Client: This site mixes water-shy side chains with charged ones. How can a small protein cover the first kind while accommodating the second?

Consultant: That is the problem posed by our target, a bacterial HAD family hydrolase. Its helices offer leucines, phenylalanines and a proline, with arginines, lysines and aspartates nearby. All the structures here are models, and every verdict on whether binding rises, falls or holds comes from calculation, not measurement.

Client: The target sequence is: MNQQYQHDPTIVVFDLDGTITRYDTYVRFLLFVIYRNPLKLFRLPLLAIDILRHKLGRQTNTWLKKRFLNAILAGKDRDTINSLATSFSQRVVINGIYSDAIECIRQYQSKGKELVLLSASLDIYVEPLGEMLGFRHIICTRTCWENDVLGNKLDGGNCYGDVKLERIKQWSVNRTDDRILAAYGDHESDFPLLKIANRGIVVNPDQNLRLKAKNSKLEVIHWK

The starting 64-residue minibinder is: PPIYEMSDEELEELYEELEKEAIKLIKEGDGGSPAVIFIIIMLISMMIFLLYILDKNNGGSSKL

Folding the sequences together gives this model.
């Protein structure tokens, strides 16, 4: 007699960059760190070369992410990173979040839903940012540390595209109810995740992405 | 505002200002001066970085 007490799903999943935030937070975090430590500005020509190699198709997006990590962030101790990340996250909360995203998050919280933040961005600032926004669960790209000094490698790879789906499934493997009520993203790489949710929602798409969302039976929403 | 908080429109304006300054230094600069060469390299490097930021902000259409 298993059955008639089916509940509504409780899990709501959000991508961070371009979905909740008005912009990509990783590059803005790097600029924030350069603003606080201007000597890192002298590494900008090397990063420009790295960007060009990436744009010419010679290097992956994950490779470039590691190059940025190594150039600007690696080698700093944990207390310094935590201070930078907290300060940056406070600025993002003040002026980098869509007002409609905040309201959406608040309404799910008032209904007792479990909010999961699922992001390719680095754990060092995504975790404090997600906590400030009220996310109970944060799944993101993880950094490596040695003796409380930030390294230049990613632990378990870049949490992007299909890896996002793999990581949310692993996170839910022991849950009694692993159904996703709603998932929010802004990029075609999010579609595998969005398609497994009861509601897959694409946020602020351009015209091309809007057509792809409709062909995949995903909802479209505009946040400001 | 600080560069890490600029809107896309503000970043586009900054790009145009940096482009104008770089062109001016290339045309009017002392071609052998290490300081002028360094400033030009920094301006061009920032312009590349700004284009990357603007391209990244456009979502799925910005993969290349």
């Amino acid at each position: 007699m298993n059955q008639q007490y089916q509940h509504d799903p409780t899990i709501v999943v959000f991508d961070l960059d371009g979905t909740i935030t008005r912009y990509d937070t990783y590059v803005r975090f790097l600029l924030f760190v350069i603003y606080r430590n201007p000597l890192k500005l002298f590494r900008l020509p090397l990063l420009a070369i790295d960007i060009l190699r990436h744009k010419l198709g010679r290097q992956t997006n994950t490779w470039l992410k590691k190059r940025f990590l190594n150039a600007i962030l690696a080698g700093k101790d944990r207390d310094t990173i935590n201070s930078l990340a907290t300060s940056f996250s406070q600025r993002v909360v003040i002026n980098g979040i869509y007002s409609d995203a905040i309201e959406c998050i608040r309404q799910y919280q008032s209904k007792g839903k479990e909010l999961v933040l699922l992001s390719a961005s680095l754990d060092i600032y995504v975790e404090p940012l997600g906590e400030m926004l009220g996310f109970r669960h944060i799944i993101c790209t993880r950094t490596c540390w040695e003796n409380d000094v930030l390294g230049n490698k990613l632990d378990g790879g870049n949490c992007y595209g299909d890896v996002k789906l793999e990581r949310i499934k692993q996170w839910s493997v022991n849950r009694t109810d692993d159904r996703i009520l709603a998932a929010y993203g802004d990029h075609e790489s999010d579609f595998p995740l969005l398609k497994i949710a009861n509601r897959g929602i694409v946020v602020n798409p351009d015209q091309n992405l809007r057509l792809k969302a409709k062909n995949s039976k995903l909802e479209v929403i505009h946040w400001k | 505002p600080p560069i890490y908080e600029m809107s896309d429109e503000e970043l586009e304006e900054l790009y145009e200002e940096l482009e104008k300054e770089a062109i001016k230094l290339i045309k009017e600069g002392d071609g052998g001066s290490p300081a002028v060469i360094f400033i030009i390299i920094m301006l061009i490097s920032m312009m590349i970085f700004l284009l990357y930021i603007l391209d990244k902000n456009n979502g799925g259409s910005s993969k290349l």

How do they meet?

Consultant: The binder's opening loop lies against target Arg28, Leu31, Phe32 and Tyr35. Its second helix crosses a hydrophobic surface that includes target Val27, Leu44, Pro45, Ile51 and Phe68. This design is the incumbent until one ranks above it, and each substitution is made on the incumbent.

Client: What does L11A do, in the binder's first helix?

Consultant: Computed binding goes down sharply. Binder Leu11 only grazes target Arg28, yet with alanine the model finds no reliable placement for the binder. So faint a contact hardly explains that; perhaps the leucine supports the binder's own fold.

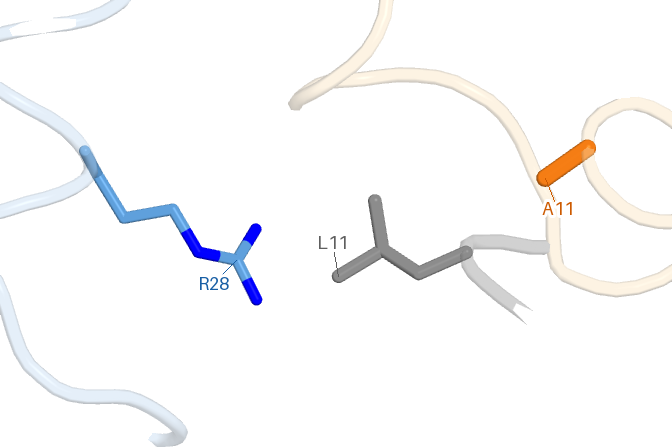
L11A near target Arg28, with the variant laid onto the earlier pose, the old side chain gray, the new one orange and target residues blue. The close-ups each come from a single predicted structure, whose polar contacts are dashed; the description keeps to bonds found in a majority of the models.

Client: And I53T, in the second helix?

Consultant: It is expected to be a much weaker binder. Binder Ile53 rests against target Val27, and threonine still does. Both side chains branch close to the backbone, but threonine is smaller and carries a hydroxyl, which probably makes it a poorer partner for valine.

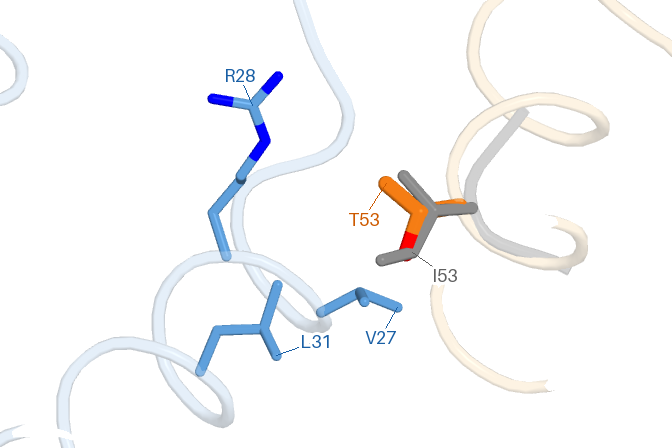
I53T with target Val27, Arg28 and Leu31.

Client: What about N58Y, farther along that helix?

Consultant: That design is predicted to bind far more weakly. Binder Asn58 just brushes target Asp206, and the tyrosine version has no trustworthy position on the target. A bulky ring may fit badly here, though the contacts offer little evidence.

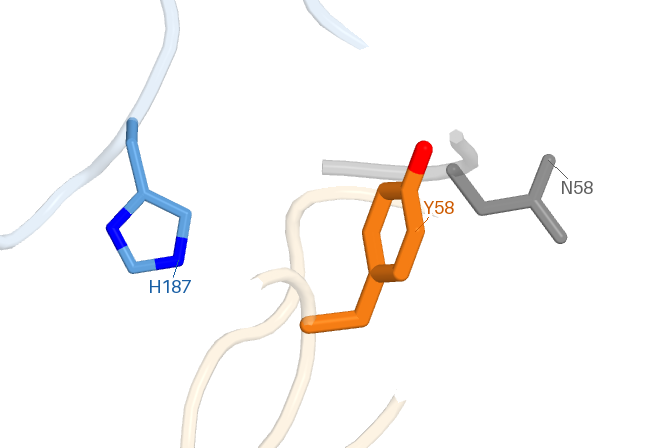
N58Y near target His187, with the variant laid onto the earlier pose.

Client: How does I41S fare, earlier in the same helix?

Consultant: There is a large drop in computed binding. Binder Ile41 lies against the nonpolar ring of target Pro45, whereas with serine the complex becomes uncertain. A short, polar side chain presumably cannot cover that ring as well.

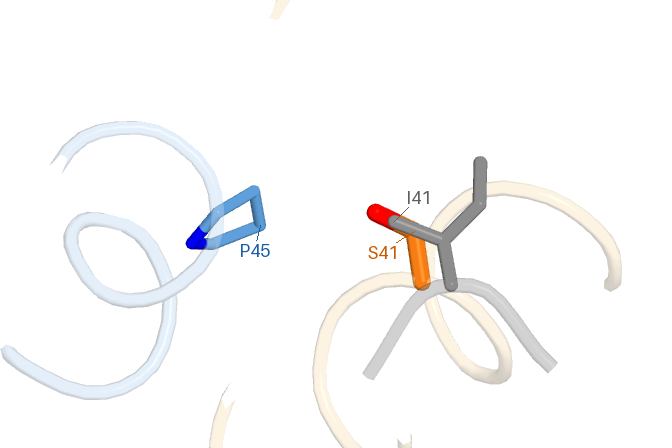
I41S beside target Pro45.

Client: What happens with S45E, one turn on?

Consultant: Expect a much weaker binder. Binder Ser45 nestles against target Leu44 and Pro45, and glutamate leaves no dependable docking arrangement. The likely trouble is a longer, charged side chain in a close, greasy spot, where shedding water is costly.

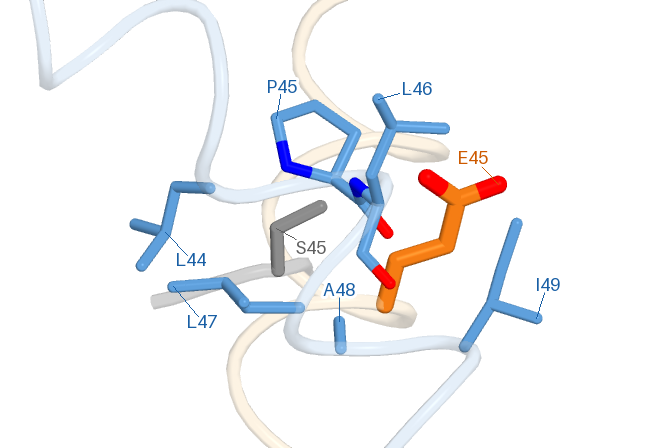
S45E laid onto the earlier pose, near target Leu44, Pro45 and Ala48.

Client: And N58D?

Consultant: Computed binding falls steeply, again without a convincing placement. Aspartate is about the size of asparagine, so bulk cannot explain both results here. Its charge might repel target Asp206, but with tyrosine also faring badly, the binder may depend on asparagine itself to shape this stretch.

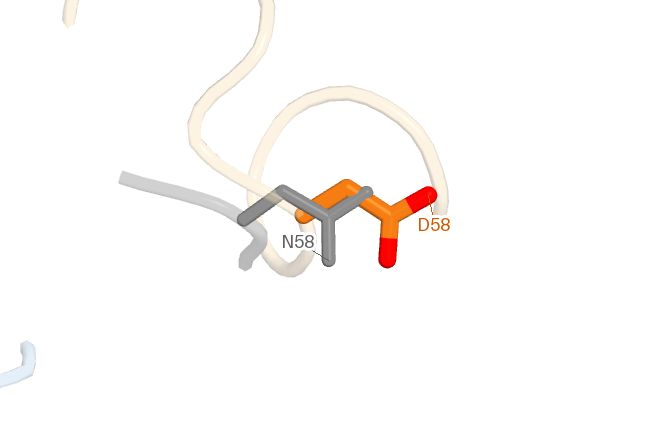
N58D, with no target residue close enough to be drawn.

Client: What does the neighboring N57R give?

Consultant: A design predicted to bind much more weakly. Binder Asn57 makes glancing contact with target Tyr23, Asp24 and Arg28. Arginine could in principle pair with the aspartate, but no credible complex emerges. Its length, or its charge near target Arg28, may be the obstacle.

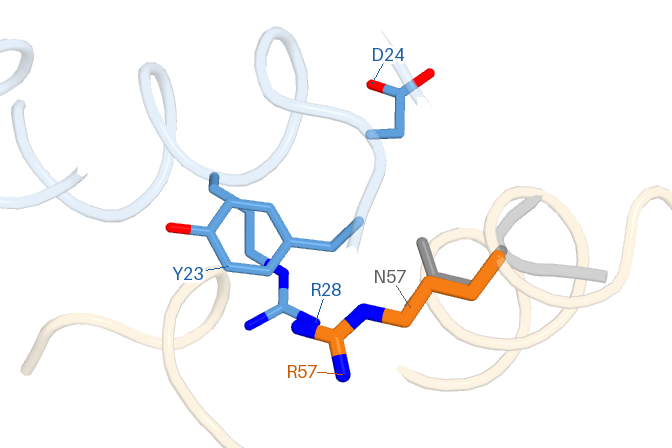
N57R laid onto the earlier pose, beside target Tyr23, Asp24 and Arg28.

Client: And the opposite charge, N57D?

Consultant: Computed binding goes down a long way here too, and the binder's position is again unresolved. With target Asp24 and Arg28 both close, either charge has a like-charged neighbor. I infer that a compact, neutral amide suits this mixed environment.

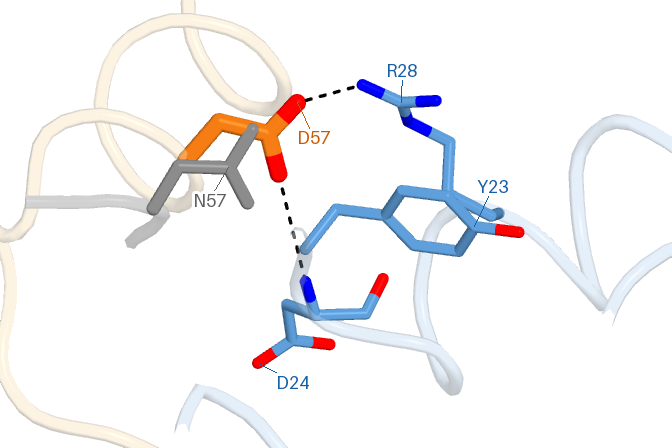
N57D with target Tyr23, Asp24 and Arg28.

Client: What about Y4E, in the opening loop?

Consultant: It is expected to be a weaker binder. Binder Tyr4 lies against target Arg28, Leu31, Phe32 and Tyr35, and its backbone hydrogen-bonds to that arginine. Glutamate keeps the bond and the packing with Arg28 and Phe32, but loses Leu31 and Tyr35. It adds salt bridges to target Arg36 and Arg91, while binder Met42 gains contact with target Leu44. Those gains apparently cannot repay the loss of the ring.

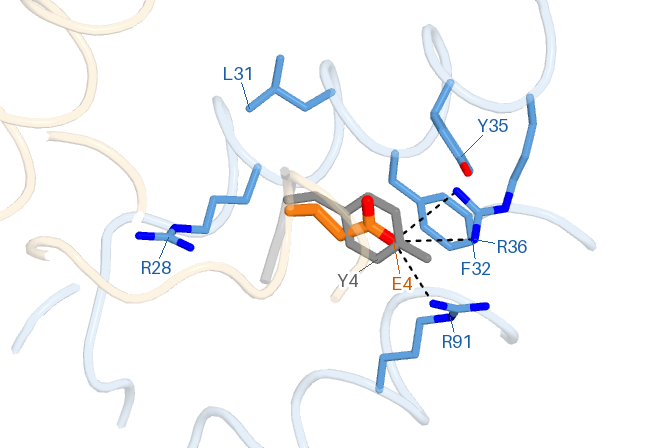
Y4E among target Arg28, Leu31, Phe32, Tyr35, Arg36 and Arg91.

Client: And Y4W?

Consultant: Predicted binding is far weaker. Tryptophan keeps none of the tyrosine's contacts and merely skims target Arg58, elsewhere on the surface. Being aromatic is evidently not enough; taken with glutamate, this suggests that tyrosine's particular size and shape matter.

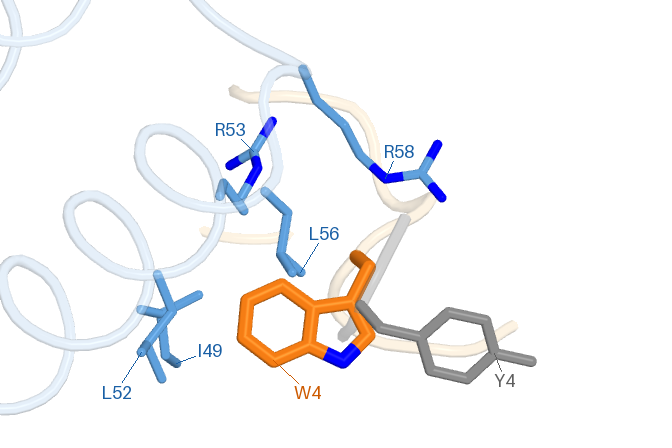
Y4W near target Leu52, Arg53, Leu56 and Arg58, with the old binder laid onto the new pose.

Client: What does E12R do, in the first helix?

Consultant: Computed binding goes up, and this design becomes the incumbent. Neither glutamate nor arginine keeps up any contact with the target, so the interface does not explain the gain. Reversing a charge in this acidic helix might ease repulsion within the binder, but that is conjecture.

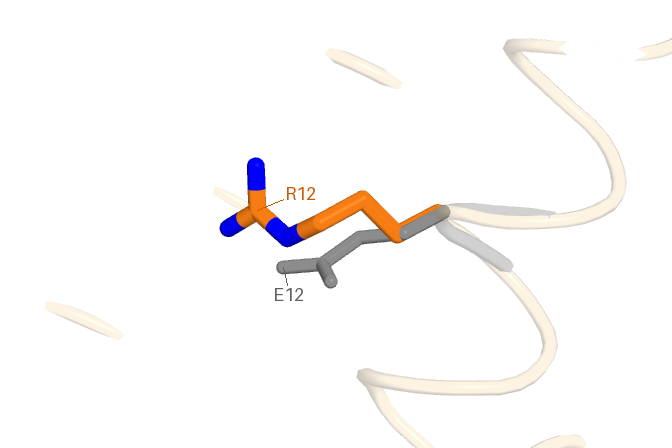
E12R, with no target residue near enough to be shown.

Client: What about K56L, in the second helix?

Consultant: It is predicted to bind more tightly, so the incumbent now carries both E12R and K56L. Binder Lys56 packs against target Asp24 and forms a salt bridge with it; leucine keeps only the packing. Binder Tyr52 also trades contact with target Val27 for target Lys55. Salt bridges must compete with water, and a helix-friendly, nonpolar side chain may be worth more at the edge of this hydrophobic patch.

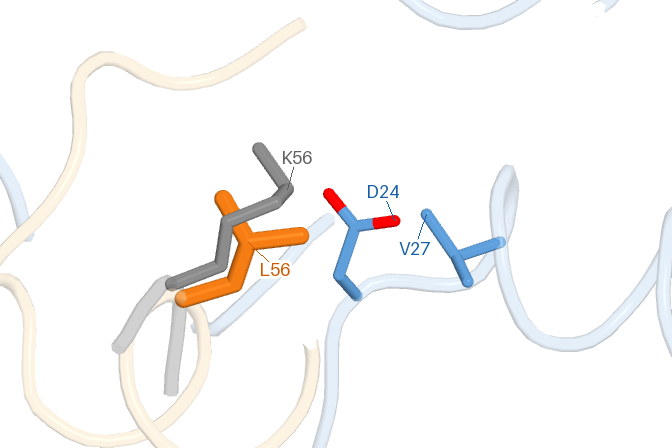
K56L beside target Asp24 and Val27.

Client: How does F49Y compare?

Consultant: Computed binding drops heavily. Binder Phe49 sits among target Val27, Leu44, Ile51 and Phe68, and with tyrosine the model cannot place the binder securely. The only addition is a hydroxyl, which probably finds neither room nor a hydrogen-bond partner in that nonpolar pocket.

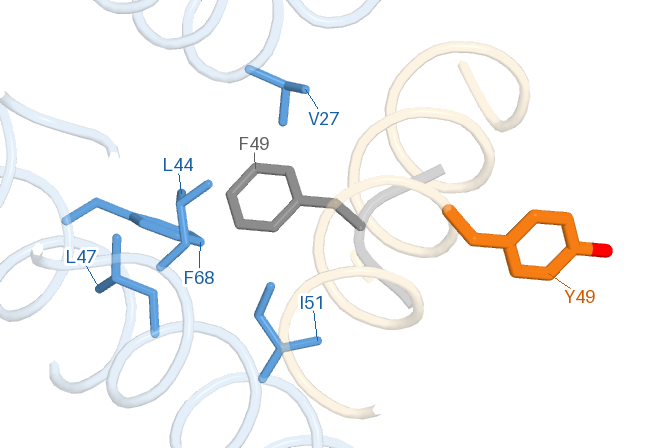
F49Y among target Val27, Leu44, Leu47, Ile51 and Phe68.

Client: And the reverse exchange nearby, Y52F?

Consultant: Computed binding is about the same, so the incumbent stays. Phenylalanine retains the tyrosine's packing with target Ile51, Leu64 and Phe68, but not Lys55. Elsewhere, binder Leu56 reaches target Val27, binder Ser62 hydrogen-bonds to target His54, and binder Leu64 leaves target Lys65. The ring seems to do the work here, with the hydroxyl optional.

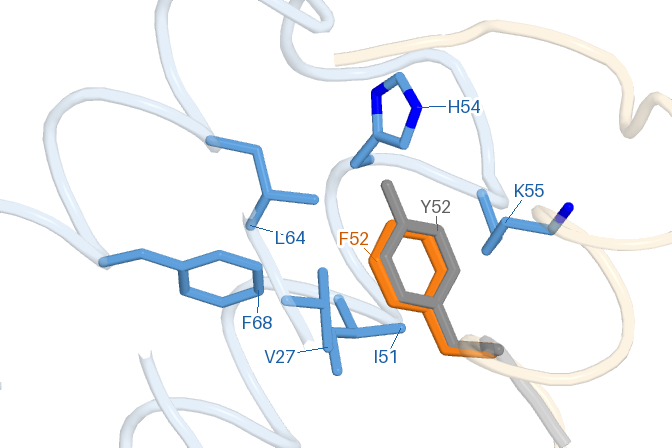
Y52F with target Ile51, His54, Lys55, Leu64 and Phe68.

Client: What about P1S, at the binder's amino terminus?

Consultant: Predicted binding is essentially unchanged, and the substitution is not kept. Neither proline nor serine has a lasting contact with the target, consistent with a tolerant chain end.

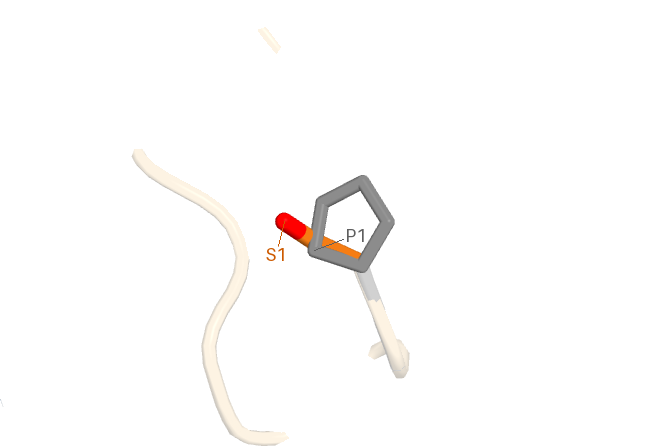
P1S, with no target residue within drawing range.

Client: Which design is best overall?

Consultant: The one with E12R and K56L, which is expected to be a much stronger binder than the start. Its sequence is: PPIYEMSDEELRELYEELEKEAIKLIKEGDGGSPAVIFIIIMLISMMIFLLYILDLNNGGSSKL

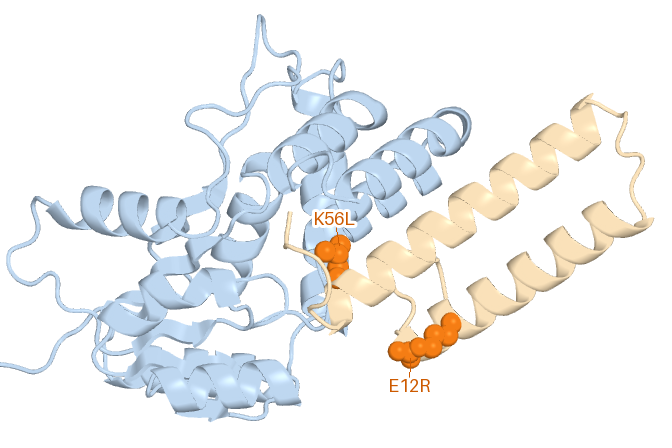
The final complex, with the target pale blue, the binder pale orange and the side chains that differ from the start as orange spheres.

Client: So what does this target want from a binder?

Consultant: The predictions favor well-fitted nonpolar packing. On the binder, keep Tyr4 against target Leu31, Phe32 and Tyr35, Ile41 against target Pro45, Phe49 in its pocket and Ile53 against target Val27. Position 52 takes tyrosine or phenylalanine, position 45 prefers small serine to glutamate, and position 56 prefers leucine to lysine. Retain binder Leu11, Asn57 and Asn58 despite their faint starting contacts, and Arg12 although it has none.

The final model also pairs binder Glu5 with target Arg91, binder Asp55 with target Lys55, and binder Lys63 with target Asp15 and Asp186, though no substitution tests those pairs. The predictions argue against adding hydroxyls or charges to the hydrophobic face, charging binder position 57, and replacing binder Tyr4 with either a larger ring or a salt-bridging glutamate.